Designing a small binder for the UPF0122 protein DCZ30_01115

One glutamine stands out on our target, the UPF0122 protein DCZ30_01115 from Clostridia: it sits on a helix beside a methionine-rich patch, and both helices of a 72-residue minibinder reach it.

The target sequence: MEKNVQISMLCQIYGKLLTDKQFELIDDYYNNDLSLSEIAENNEITRQAVRDIIKKGEKKLFEYEKELKVMEKMLNQEKKLKNIIQDLENLKKNLSFNDNKKIDEIKIKLESLV

The starting binder: SLRQRIRSLEELLRLYKVYYNYSRAFADTIAENVGDPEGHAEYRFLIGEMETAAKNIAQTERKLRAARRAAQ

That glutamine is Q12. Every structure and binding outcome here is a computational estimate, and none has been measured. We compare each candidate with the parent, meaning the best design so far, and a substitution is carried forward only where we say so.

1. Binder N56, on helix 2, hydrogen-bonds to target Q12. If the binder carried N56Q, would its binding get stronger? No, it is predicted to weaken greatly. The candidate has no reliable bound arrangement, so we can only infer that the extra methylene puts the amide out of position.

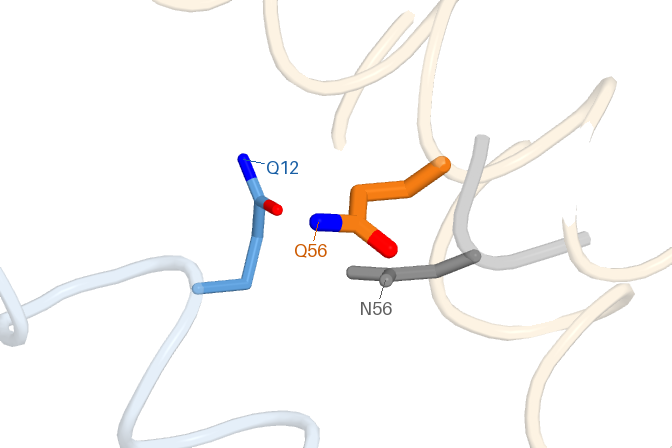
N56Q near target Q12, with the old side chain gray, the new one orange and the target's residues blue. Only one of the repeated predictions is pictured each time, with dashes for its possible hydrogen bonds; only those that persist from model to model count as bonds in the text.

2. On helix 1, binder V18 rests against target M74 and E78. Following V18Y, how does the binder compare with the parent? It is predicted to bind far worse. Y18 finds no lasting partner, the binder shifts, and its S8 loses a hydrogen bond to target E2. The ring is probably too bulky here.

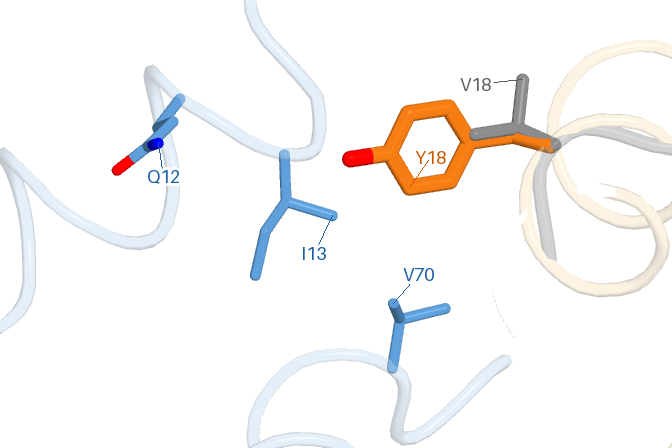
V18Y, with the two binders superimposed and target Q12, I13 and V70 drawn.

3. Binder A53, on helix 2, hydrogen-bonds to target Q12 through its backbone. Does A53E enhance binding? No, it sharply reduces predicted binding. No convincing complex emerges, perhaps because a long, charged side chain prevents the backbone's close approach.

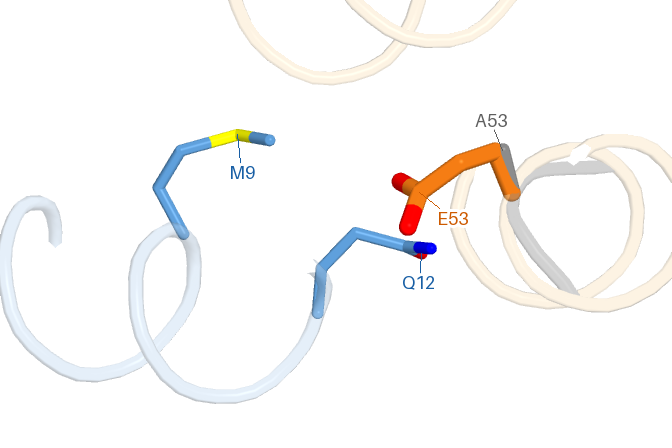
A53E overlaid on the parent, near target M9 and Q12.

4. Binder Y19, on helix 1, nestles among target M9, Q12, I13 and M74. Can you tell how binding shifts, if at all, with Y19W? The prediction shifts steeply downward. The binder's placement becomes uncertain, suggesting that a space suited to tyrosine cannot take the larger indole.

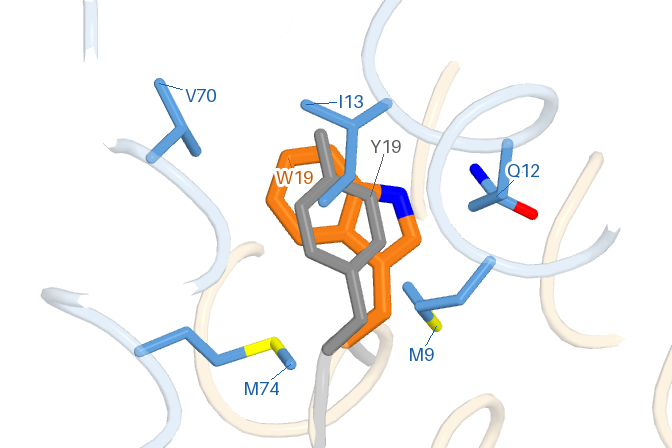
Y19W overlaid on the parent, among target M9, Q12, I13, V70 and M74.

5. Binder L15, on helix 1, lies against target M1 and M9. Suppose L15E is introduced: what happens to binding? It is expected to weaken severely. The candidate cannot be placed with confidence, plausibly because burying a carboxylate among methionines is costly.

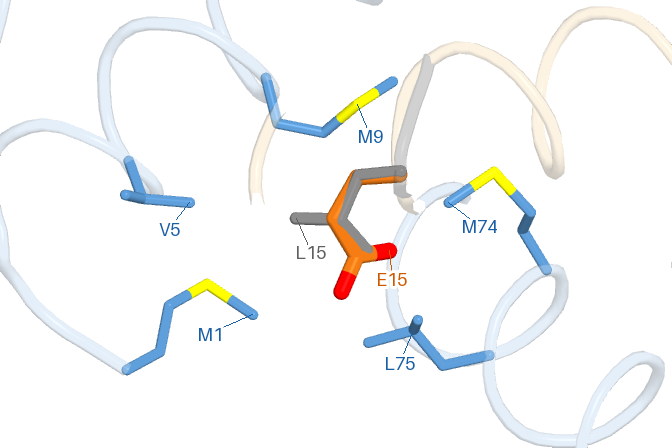
L15E overlaid on the parent, among target M1, V5, M9, M74 and L75.

6. Take the same leucine, against target M1 and M9. Does L15I bind more tightly or more loosely than the parent? Far more loosely, by prediction, and no dependable complex emerges. Hydrophobicity alone seems insufficient: isoleucine branches nearer the backbone and may not fill the space as leucine does.

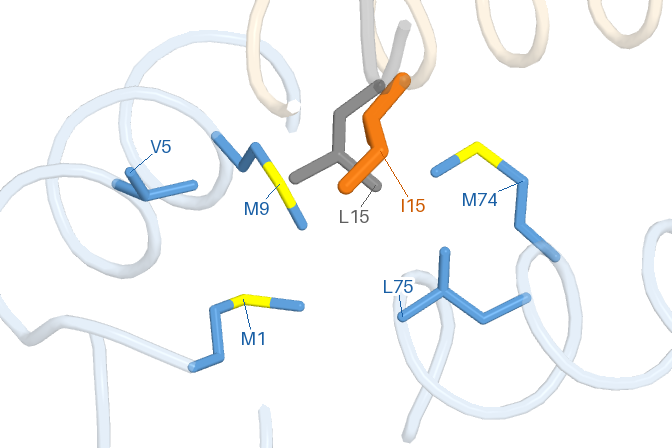
L15I among target M1, V5, M9, M74 and L75.

7. Binder R24, on helix 1, only grazes target S112 and L113. If the binder carried R24L, would binding get stronger? No, modelled binding becomes much weaker. The binder has no well-defined placement, and arginine's faint contacts do not explain so large a loss.

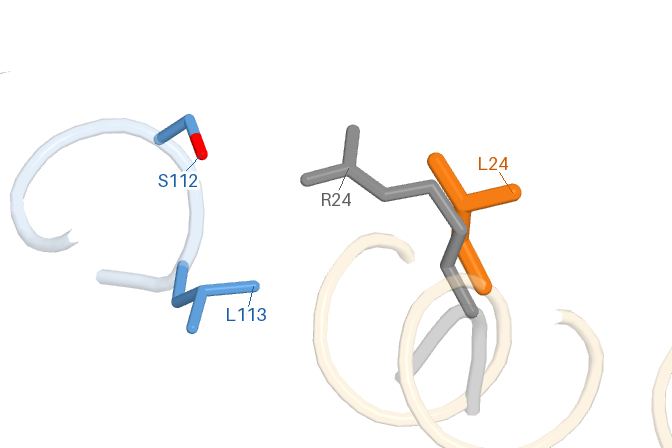
R24L overlaid on the parent, near target S112 and L113.

8. Binder Y16, on helix 1, presses on target M9 and Q12. Following Y16F, how does the candidate compare with the parent? It is computed to bind far worse, with no trustworthy bound structure. Only the hydroxyl is removed, so it may serve the polar surroundings of Q12, although no specific hydrogen bond is evident.

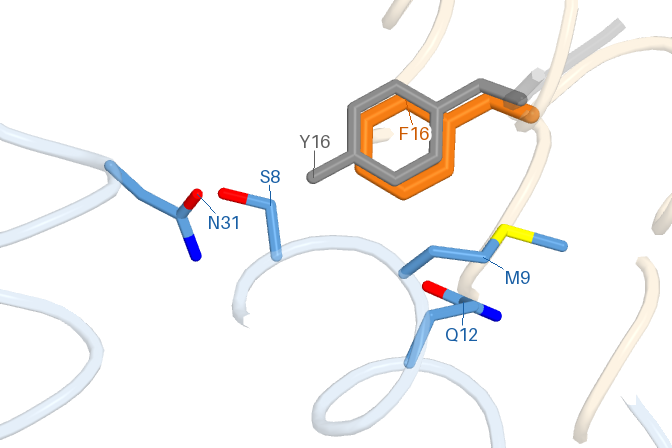
Y16F beside target S8, M9, Q12 and N31.

9. Early in helix 1, binder R5 forms a salt bridge with target D33. Does R5E enhance binding? No, predicted binding drops heavily. E5 keeps no stable contact with the target, and the likely cause is that reversing the charge turns attraction into repulsion.

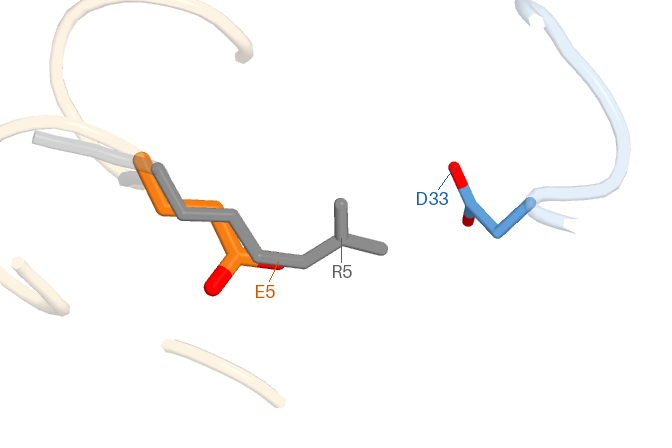
R5E near target D33.

10. Return to binder V18, against target M74 and E78. How does binding shift, if at all, with V18L? It shifts upward in the prediction, and this candidate becomes the parent. L18 keeps both neighbours and reaches target V114, although binder E49 loses its hydrogen bond to target Q12. Leucine seems to add reach without the rigid bulk of tyrosine.

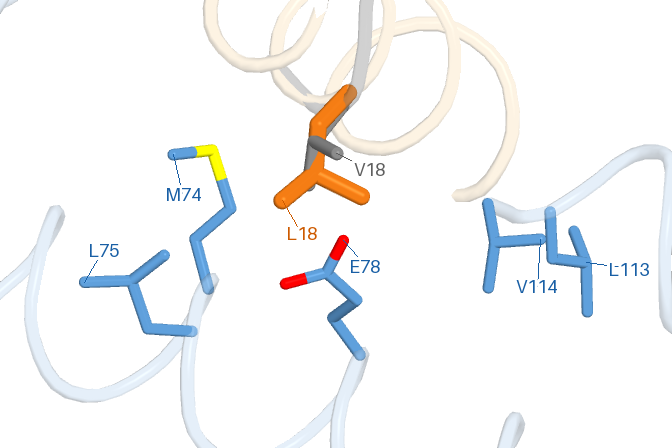
V18L among target M74, L75, E78, L113 and V114.

11. In this parent, binder S8 on helix 1 lightly brushes target E2, N4 and V5. Suppose we introduce S8G: what happens? Binding is expected to weaken greatly. G8 holds no consistent contact, the binder moves, and its E11 leaves target V5. Glycine's flexibility may destabilize this stretch of helix.

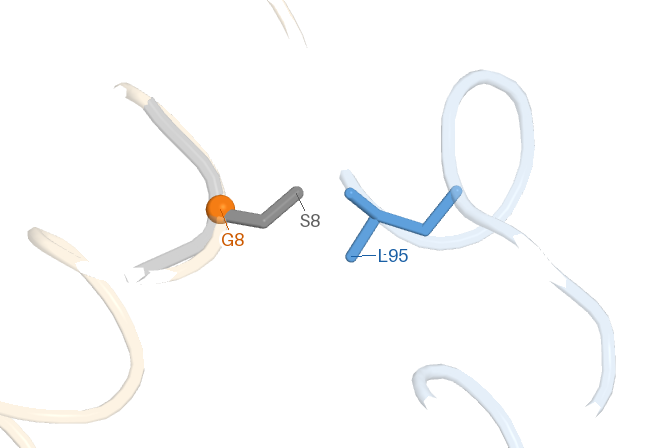
S8G, with the two binders superimposed and target L95 drawn.

12. Binder E49, on helix 2, makes a salt bridge with target K16. Does E49Q bind more tightly or more loosely than the parent? More tightly, by prediction, so it joins V18L in the new parent. The salt bridge goes, but Q49 hydrogen-bonds through its own backbone to target Q12, and also bonds to the backbone of Q12 and I13. Binder T52 now leans on Q12 too. An amide can donate hydrogen bonds where a carboxylate cannot, which probably suits this spot.

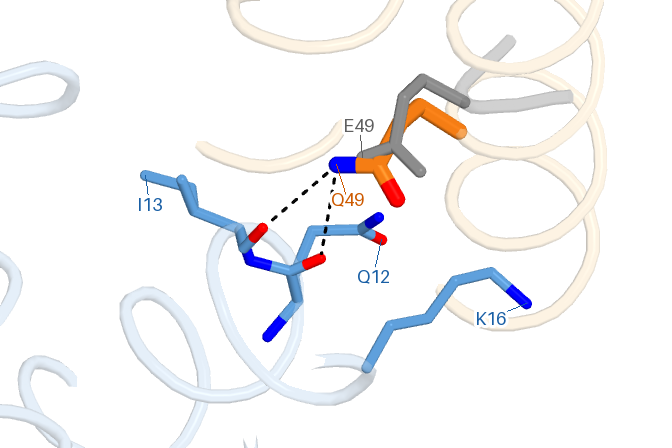
E49Q beside target Q12, I13 and K16.

13. Binder N21, on helix 1, touches target L113 and hydrogen-bonds to the backbone of V114. If the binder carried N21D, would binding get stronger? No, it is predicted to weaken. D21 merely skims V114. Aspartate lacks the amide's hydrogen-bond donor, and its charge may be unwelcome near the end of the target chain.

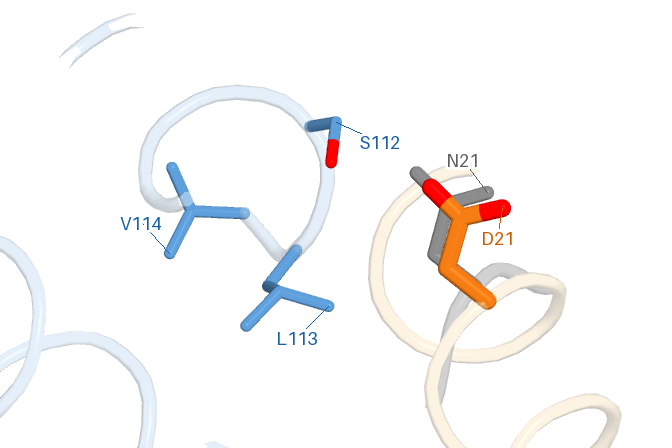
N21D beside target S112, L113 and V114.

14. Binder Q49 now hydrogen-bonds with target Q12 and I13. Following Q49R, how does the candidate compare with the parent? It binds worse in the model. R49 keeps the bonds to Q12 but loses that to I13, and binder T52 comes away from Q12. With glutamate also behind glutamine, this position appears to prefer a neutral donor of moderate length.

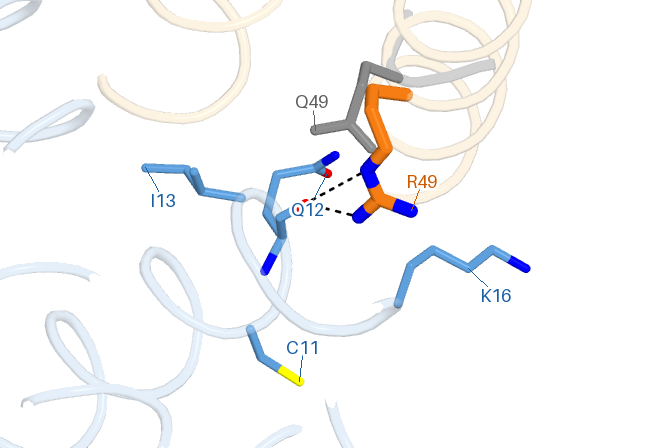
Q49R beside target C11, Q12, I13 and K16.

15. Binder L12, on helix 1, sits against target V5 and S8. Does L12M enhance binding? No, predicted binding is essentially unaltered. M12 keeps V5 and gives up S8, suggesting that covering the valine is the more useful part of the job.

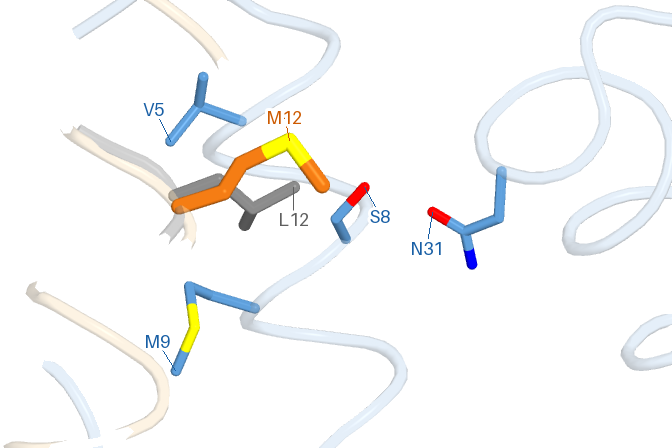
L12M near target V5, S8, M9 and N31.

16. Its neighbour, binder E11, also lies on target V5. Can you tell how binding shifts, if at all, with E11L? The prediction hardly shifts. L11 meets the same valine, so glutamate's methylenes may already supply the contact needed.

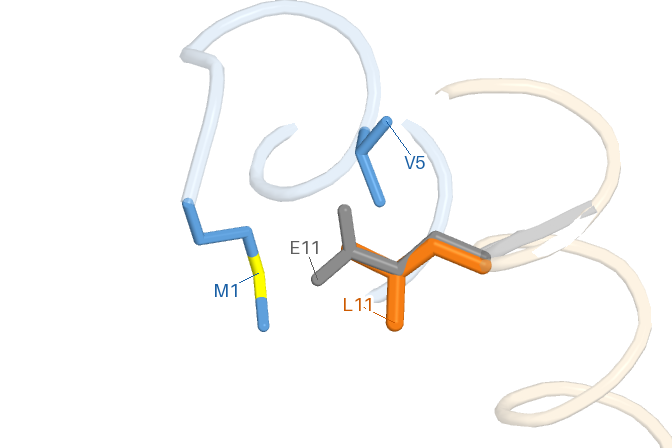
E11L near target M1 and V5.

17. The parent still has E11 against target V5. Suppose E11M is introduced: what happens to binding? Little change is predicted. M11 touches V5 just as glutamate and leucine do, which suggests that charge matters little here.

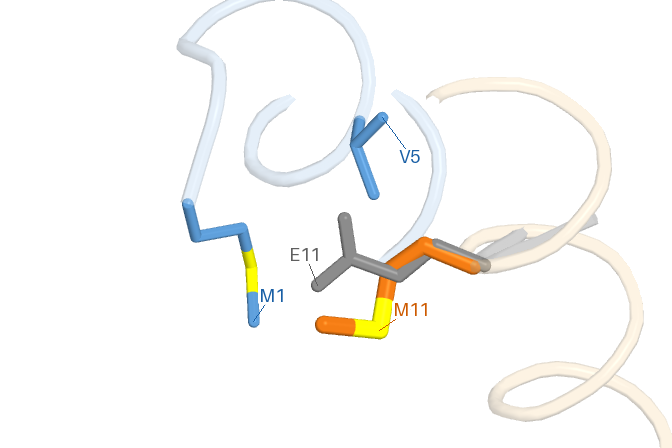
E11M near target M1 and V5.

The best design overall is V18L+E49Q. It has a confidently modelled interface and is predicted to bind far better than the start.

Its sequence: SLRQRIRSLEELLRLYKLYYNYSRAFADTIAENVGDPEGHAEYRFLIGQMETAAKNIAQTERKLRAARRAAQ

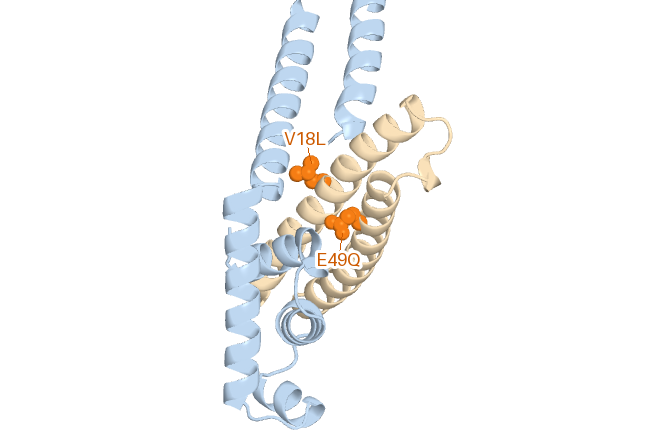
The whole final complex, with the target pale blue, the binder pale orange and the V18L+E49Q side chains as orange spheres.

What, then, does this target want? Along binder helix 1, the predictions favor closely fitted side chains over the patch formed by target M1, M9 and M74: leucine at 15 and 18, and tyrosine at 16 and 19. On either side, they favor arginine at 5, facing target D33, and asparagine at 21, against the target's last residues. Serine at 8 and arginine at 24 also appear worth keeping, and in the final model they hydrogen-bond to target E2 and the backbone of target S112, respectively. Along helix 2, the predictions favor surrounding target Q12 with neutral residues of particular lengths: glutamine at 49, a small alanine at 53 and asparagine at 56.

Binder positions 11 and 12 tolerate the hydrophobic alternatives tried, with no predicted gain. Elsewhere, the predictions argue against acidic residues at 5, 15, 21, 49 and 53, arginine at 49, glycine at 8, and oversized rings at 18 and 19. They also warn against trusting a substitution because it looks conservative, since L15I, Y16F and N56Q each carry a large computed cost.